# Mutating a minibinder against GsiA

The target was the bacterial glutathione import ATP-binding protein GsiA.

Target sequence: MNIWETENLTKHFTVRRGLLKQHRQIVRALEGVSLQQKAGETLGLVGESGCGKSTFGRTLMGLYPKTSGRLIVAGQEIQGKADQQHVLNHIQMVFQDPYASLNPRMTVRQSLLEPLTVRMAMGRALSEGDKRAKVEAVLEQVGLTKAQGERYPHEFSGGQRQRIGIGRALISEPQCIICDEPISALDVSIQVQIVSLLERLQAEQGISYVFISHDLNMVRYVSQRIAVMYLGSIVEEGPTKAVYETPLHPYTQALISLNAPLAPHMTIGPVLTGEVPSPLMTVSGCPFASRCPEKMPECEEDKPPLVVRGQQKVACWRR

Starting binder: MYSEELEKQMDEAYEKLKKYIKENFGLDVDDENEDFNYLQIDKMFEKGIITFYEFILLVLKLAQQ

In silico complex, binder last:
Amino acid sequence: MNIWETENLTKHFTVRRGLLKQHRQIVRALEGVSLQQKAGETLGLVGESGCGKSTFGRTLMGLYPKTSGRLIVAGQEIQGKADQQHVLNHIQMVFQDPYASLNPRMTVRQSLLEPLTVRMAMGRALSEGDKRAKVEAVLEQVGLTKAQGERYPHEFSGGQRQRIGIGRALISEPQCIICDEPISALDVSIQVQIVSLLERLQAEQGISYVFISHDLNMVRYVSQRIAVMYLGSIVEEGPTKAVYETPLHPYTQALISLNAPLAPHMTIGPVLTGEVPSPLMTVSGCPFASRCPEKMPECEEDKPPLVVRGQQKVACWRR
Amino acid sequence: MYSEELEKQMDEAYEKLKKYIKENFGLDVDDENEDFNYLQIDKMFEKGIITFYEFILLVLKLAQQ
Repeated sequence: MNIWETENLTKHFTVRRGLLKQHRQIVRALEGVSLQQKAGETLGLVGESGCGKSTFGRTLMGLYPKTSGRLIVAGQEIQGKADQQHVLNHIQMVFQDPYASLNPRMTVRQSLLEPLTVRMAMGRALSEGDKRAKVEAVLEQVGLTKAQGERYPHEFSGGQRQRIGIGRALISEPQCIICDEPISALDVSIQVQIVSLLERLQAEQGISYVFISHDLNMVRYVSQRIAVMYLGSIVEEGPTKAVYETPLHPYTQALISLNAPLAPHMTIGPVLTGEVPSPLMTVSGCPFASRCPEKMPECEEDKPPLVVRGQQKVACWRR
Repeated sequence: MYSEELEKQMDEAYEKLKKYIKENFGLDVDDENEDFNYLQIDKMFEKGIITFYEFILLVLKLAQQ
């Protein structure tokens, strides 16, 4: 069963620039994303910085209104504001910078309780005893003490603040947590601890994760499936092992080659050259065409559909 | 039990938050330029200016407009 599904999910921003804000620019952050996530698994979402990964997470959660396309969460299509609460009951987020996402004027207890103040699906307020019990349970789940609930975020390390952020997501008992670069600001040793915490919570509670990261090694470790994003589009998706061992899309091949560990007999793969184009550019064909060493005329004219190839899906005319 | 009281509390929190943001940062969160509001709200959240609850509250209230 899928926790969520998208069909051609599109998100464009119109941003005003210039004197008196008379210039309008369109940022094409998501360009027809069709993905789904099976319950109890981790989906890795990867790509270069600025490719739309964070926008996808926020749009999936309903923090950004979609421009077009379909979004289905726990079997219910999300069409308007009345459906926002349904999303919040099933999906929560963990953010990159736990210090920036926690109010420094709130205790840990107060921060952990925030999601419950907007959870209208219960139809009633929780008693103070129920709130206390939920806070204590979450503190224990993330490896913090009851006494630490009375402290403020500045009294904690980066890793402990990330545990608080995870606890805040857990308290509403979501089926899915979108982890937006959840370890990128942490030391390697602390990254391992946070990933281990997330894996334990998944094993114990069946939580699904969308793990958004540019760290391909960590994503390979934690994810059962990988989706590769380029300029707001999915270029390849499939089982983690298949995508890493037999990448089909030229972008995926280059991206994995750049992050491969060096080995004595390792052949250097294709080199990813050029820079990511501006998301302000209108692209009529394959979004990767301008940087693709295997470009064909069709690549500049028509966007390749995401089609099944073996165990993977790939959006490439040459595959 | 889920009530007018909860909705009233959310309305009061929203108006207080809107006033705080306007007075301290010069931003109208309910500016009818839809392309701007949620991007600015998210930016404020990322910078720690507003909390996760306040972000969601603004999103919910702006969606009602």

All structures and binding changes here were computed, and none was checked by experiment.

## L39Y/A63L

In the starting binder, the first template, L39 rested against target F13 and A63 against target K81. With L39Y/A63L present, the binder's hold was predicted to loosen sharply, and the pair was dropped. The mutant could not be placed reliably on the target, so contacts could not explain the loss or assign it to either mutation.

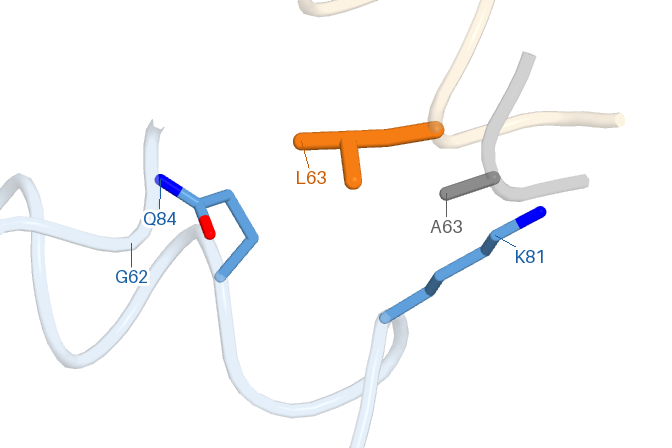
A63L beside target G62, K81 and Q84, with the old side chain gray, the new one orange and target residues blue. In every panel, a dashed line is a polar contact in that particular model; only those that persist from model to model count as bonds in the text.

## D42L

Binder D42 formed a salt bridge with target R58 and a hydrogen bond with target Y64. The D42L mutant was predicted to be a weaker binder than the template and was set aside. Its binding geometry was uncertain, but leucine can make neither polar interaction, which probably accounted for the loss.

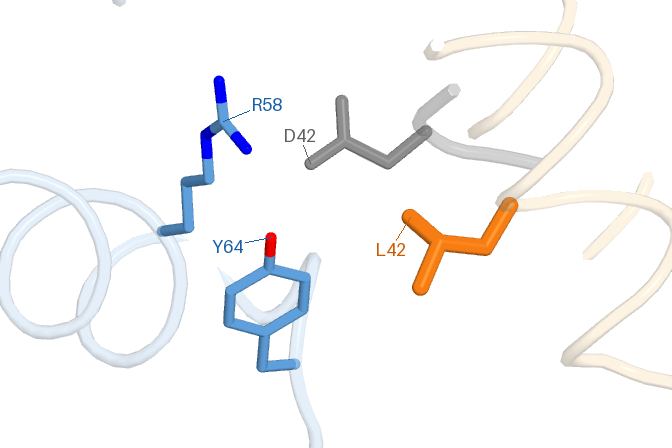
D42L with target R58 and Y64.

## D42E

The same aspartate, paired with target R58 and Y64, was next changed to glutamate. D42E seemed to enhance predicted affinity greatly, and this mutant became the template. E42 kept both the salt bridge and the hydrogen bond, while binder E46 lost its own bridge to R58. The extra methylene may have let the carboxylate meet its partners at a better distance or angle.

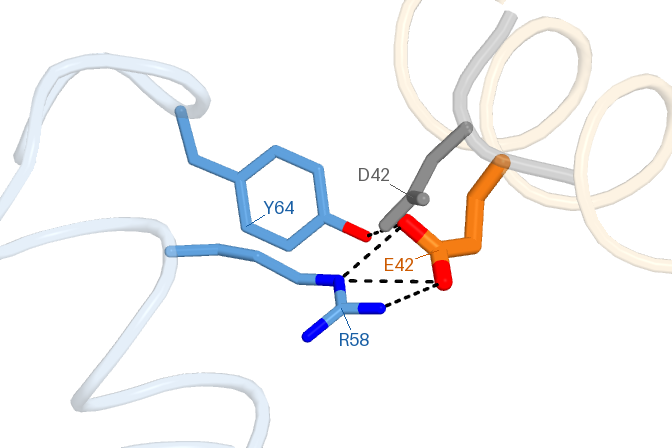
D42E with target R58 and Y64.

## F52S/V59H

In binder helix 3, F52 sat among target M61, L63, M93 and F95, and V59 touched target L63. Once F52S/V59H was made, the modelled interaction was strengthened, and both mutations joined the template.

S52 still touched F95 and hydrogen-bonded to target R168 and the backbone of target S101. H59 stayed against L63. Binder F55 gained contact with target R58 and F95, and binder I56 with L63. Serine may have added polar anchoring while letting its neighbors settle closer, although neither mutation was tested alone.

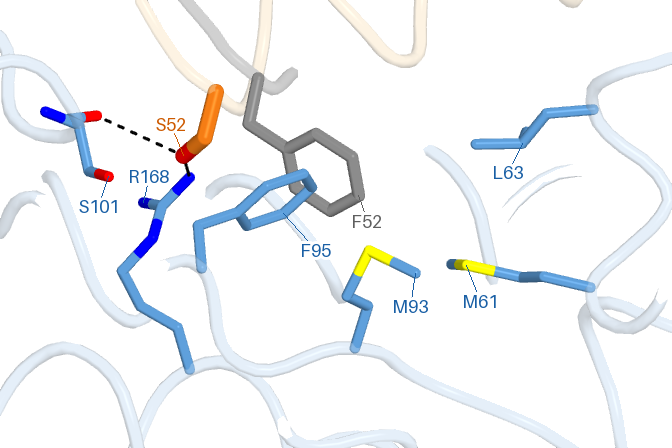
F52S among target M61, L63, M93, F95, S101 and R168.

## Y2R

Y2, in the binder's N-terminal loop, lay against target Q85 and hydrogen-bonded to it. With Y2R in place, the predicted grip stayed about the same, so the template was kept. R2 touched target A121 instead, suggesting that the Q85 contact was replaceable.

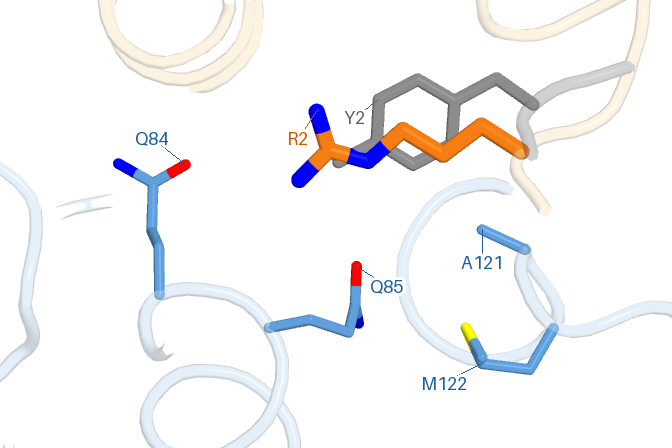
Y2R near target Q84, Q85, A121 and M122.

## L60A

L60, in binder helix 3, made a hydrophobic contact with target V118. Built from the template, the L60A mutant was computed to be much the weaker binder and was discarded. Alanine only grazed target Q84, and binder Y2 no longer lay against target Q85. The short side chain probably could not replace leucine's packing against V118.

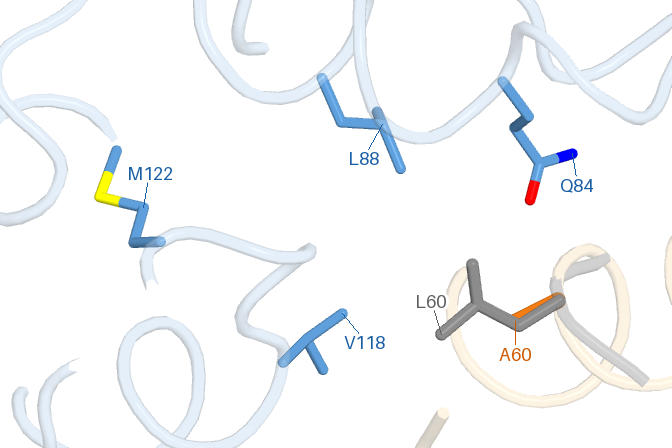
L60A with target Q84, L88, V118 and M122.

## Y53H

Binder Y53, also in helix 3, leaned on target E114. Y53H appeared to leave predicted affinity intact, and the template stayed as it was. Histidine kept the E114 contact, so a smaller ring apparently sufficed. Binder Y2 again lost its packing with target Q85, here at no evident cost.

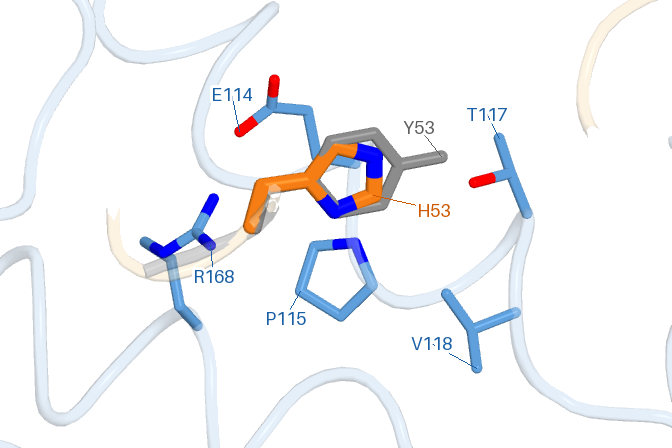
Y53H with target E114, P115, T117, V118 and R168.

## L39N/F55V

Binder L39 touched target F13, while binder F55 spanned target R58, L63 and F95. Once L39N/F55V was made, the computed interaction was severely undermined, and the pair was rejected. Neither new residue kept a stable contact, and hydrogen bonds from binder Y2 and N33 to the target disappeared. Stripping hydrophobic surface from both helices was the likely cause, though each mutation's share was unknown.

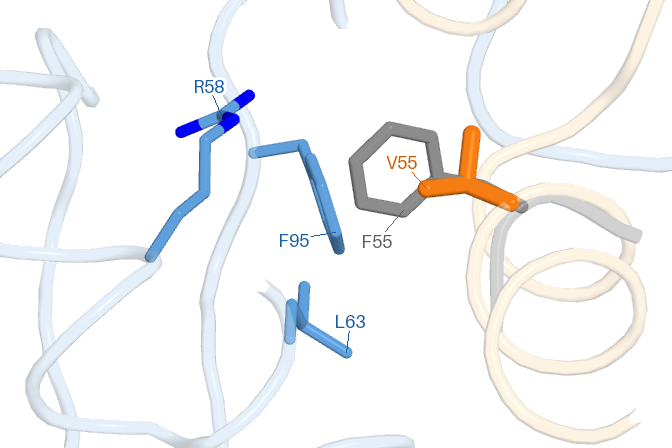
F55V with target R58, L63 and F95.

## L39I/F45Y

Along binder helix 2, L39 met target F13 and F45 met target F95. With L39I/F45Y present, the hold was expected to loosen, so neither mutation was kept. I39 still touched F13, and Y45 retained F95 while reaching target A100 and hydrogen-bonding to target S101. These contacts did not explain the decline, a reminder that an added hydrogen bond need not improve a design.

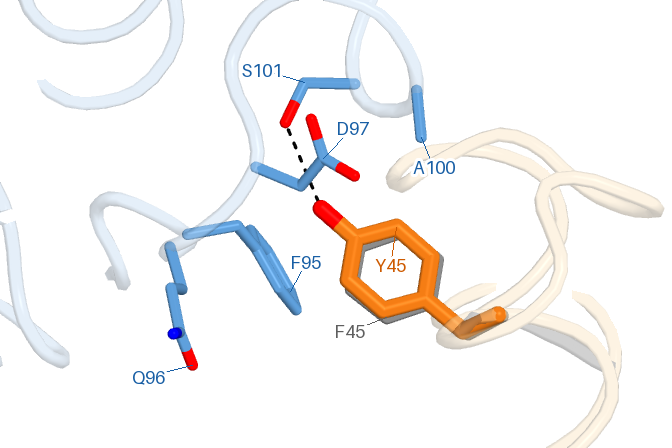
F45Y with target F95, Q96, D97, A100 and S101.

## F45Q/I56W

Binder F45 lay against target F95, and binder I56 against target L63. The F45Q/I56W mutant was predicted to bind far more weakly than the template and went no further. Q45 merely brushed target R58, W56 spread across target M61, L63 and L88, and binder E42 lost its hydrogen bond to target Y64. The missing aromatic contact, the bulk of tryptophan, or both could have been responsible.

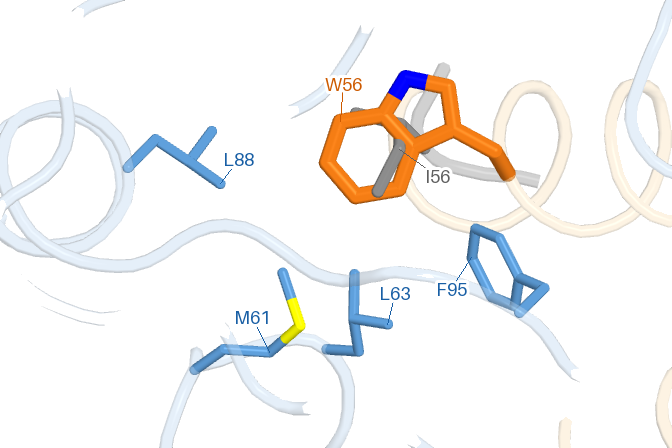
I56W with target M61, L63, L88 and F95.

## L62I

Near the binder's C-terminus, L62 hydrogen-bonded to target K81 through its backbone. L62I seemed to leave computed affinity much as it was and was not adopted. I62 made only marginal contact with K81, while binder N33 switched its hydrogen bond from the backbone of target T14 to that of R16. Similar hydrophobic side chains may have been interchangeable here because the original contact used the main chain.

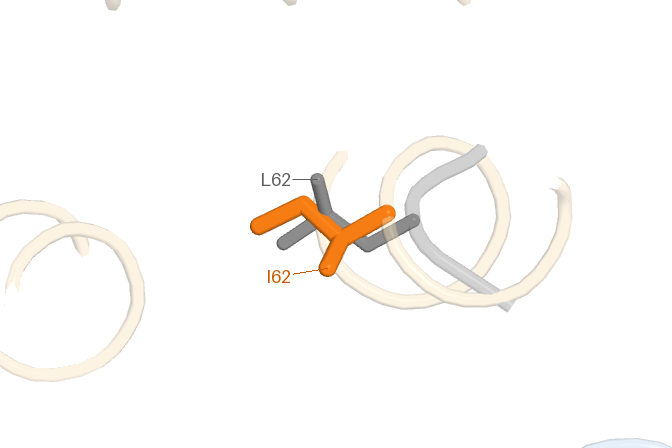
L62I, with no target residue near enough to be shown.

## H59R

H59, in binder helix 3, rested on target L63. Once H59R was made, the predicted interaction was badly undermined, so histidine stayed. Arginine reached target G62, L63, P65 and Q84, hydrogen-bonding to Q84 and the G62 backbone. However, binder S52 lost a hydrogen bond to the target S101 backbone, binder F55 left target F95, and binder E42 lost its packing with target Y64. The local gains probably came at the expense of more valuable contacts.

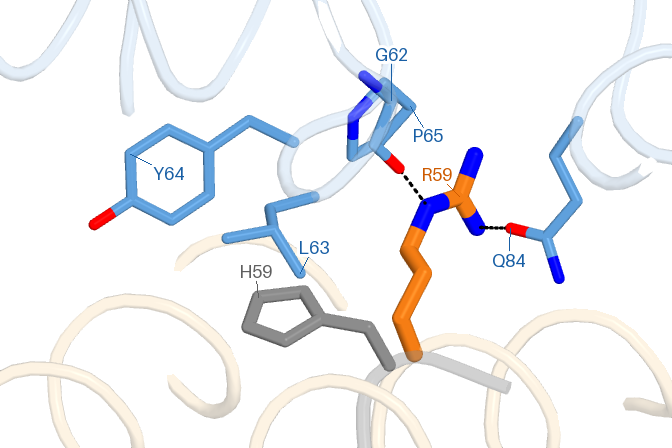
H59R with target G62, L63, Y64, P65 and Q84.

## F55M/L62E

Binder F55 contacted target R58, L63 and F95, and the backbone of binder L62 bonded to target K81. With F55M/L62E present, the modelled hold loosened greatly, and the template was retained. No dependable binding geometry emerged to explain why. Losing the ring at position 55 would fit the L39N/F55V result, but the new charge could also have mattered.

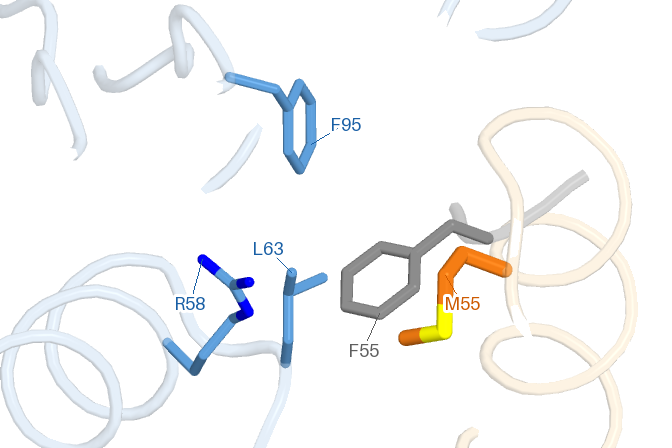
F55M with target R58, L63 and F95, the mutant superimposed on the template's pose.

## E34D

E34, in binder helix 2, formed a salt bridge with target K81. The E34D mutant was predicted to be neither clearly stronger nor weaker and was not carried forward. D34 kept the bridge, although binder N33 lost its bond to the target T14 backbone. The flexible lysine presumably accommodated either acid.

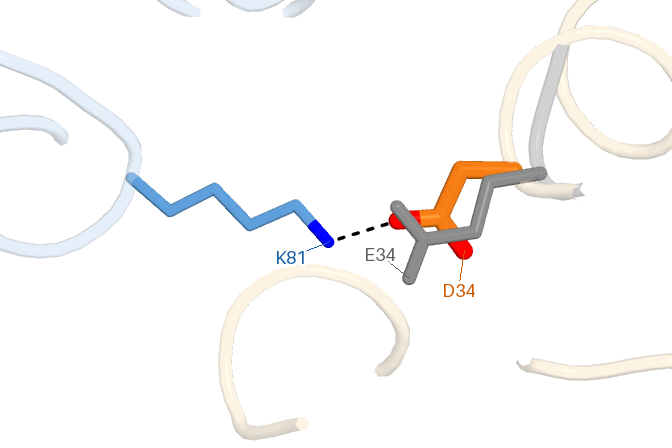
E34D with target K81.

## Y53N/A63F

At opposite ends of binder helix 3, Y53 touched target E114 and A63 touched target K81. Y53N/A63F seemed to diminish predicted affinity steeply and was dropped. N53 hydrogen-bonded to E114, F63 contacted target G62, L63, K81 and Q84, and binder Y2 lost target Q85. The contacts offered no clear cause. Bulk at position 63 may have been unwelcome, as it may have been in L39Y/A63L, but neither mutant isolated it.

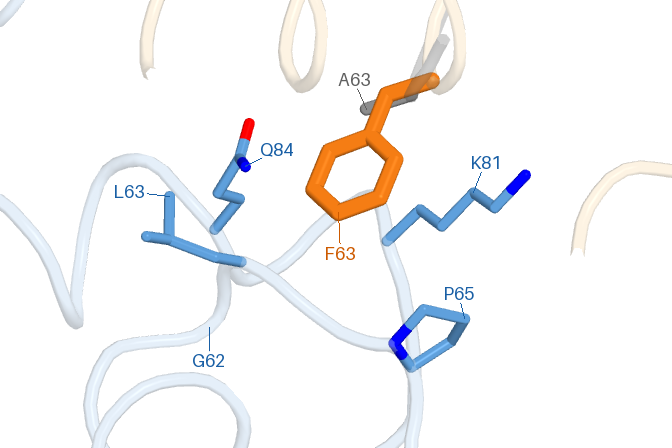
A63F with target G62, L63, P65, K81 and Q84.

## Y2H/T51L

In the binder's loops, Y2 hydrogen-bonded to target Q85 and T51 sat against target N103. Once Y2H/T51L was made, the computed interaction was greatly weakened, and the pair was rejected. The binder shifted on the target: H2 had no lasting contact, L51 only skimmed target A100, and binder S52 lost its packing with target S101. Since position 2 had tolerated arginine, T51L was the likelier cause, though this remained unproven.

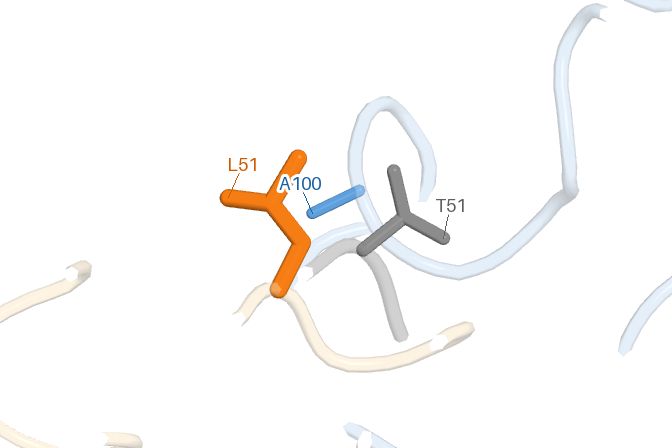
T51L near target A100, with the template binder superimposed on the new pose.

## D42E/F52S/V59H

The best design overall carried D42E/F52S/V59H. It was predicted to bind far better than the starting binder, with a confidently modelled interface.

Final binder: MYSEELEKQMDEAYEKLKKYIKENFGLDVDDENEDFNYLQIEKMFEKGIITSYEFILLHLKLAQQ

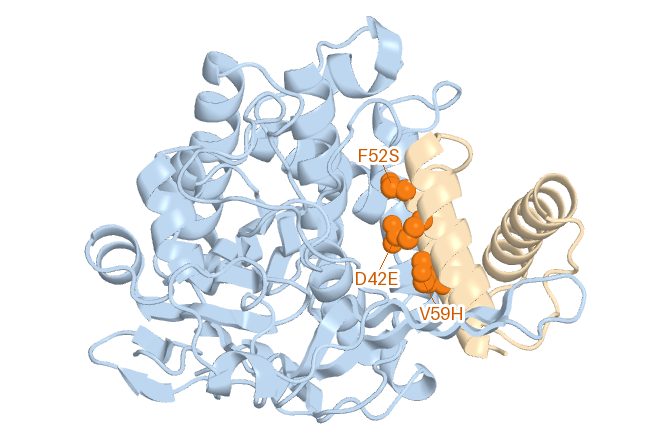
The final complex, with the target pale blue, the binder pale orange and the mutated side chains as orange spheres.

## What the predictions favored

The clearest preference was for an acid at binder position 42, glutamate over aspartate, facing target R58 and Y64. A small polar S52, bonding to target S101 and R168, was favored together with H59 against target L63.

Hydrophobic side chains appeared to carry much of the remaining interface: binder L60 on target V118, binder L39 on target F13, and binder F45, F55 and I56 around target F95 and L63. Of these, only L60 was tested alone. Binder position 34 accepted either acid, 53 tyrosine or histidine, 62 leucine or isoleucine, and 2 tyrosine or arginine.

The predictions argued against leucine at binder position 42, alanine at 60 and arginine at 59. Less certainly, because the mutations came in pairs, they also disfavored replacing L39, F45, T51 or F55 and enlarging I56 or A63. Preserving the contacts around target R58, F95 and S101 generally looked more useful than reaching for new ones with larger side chains.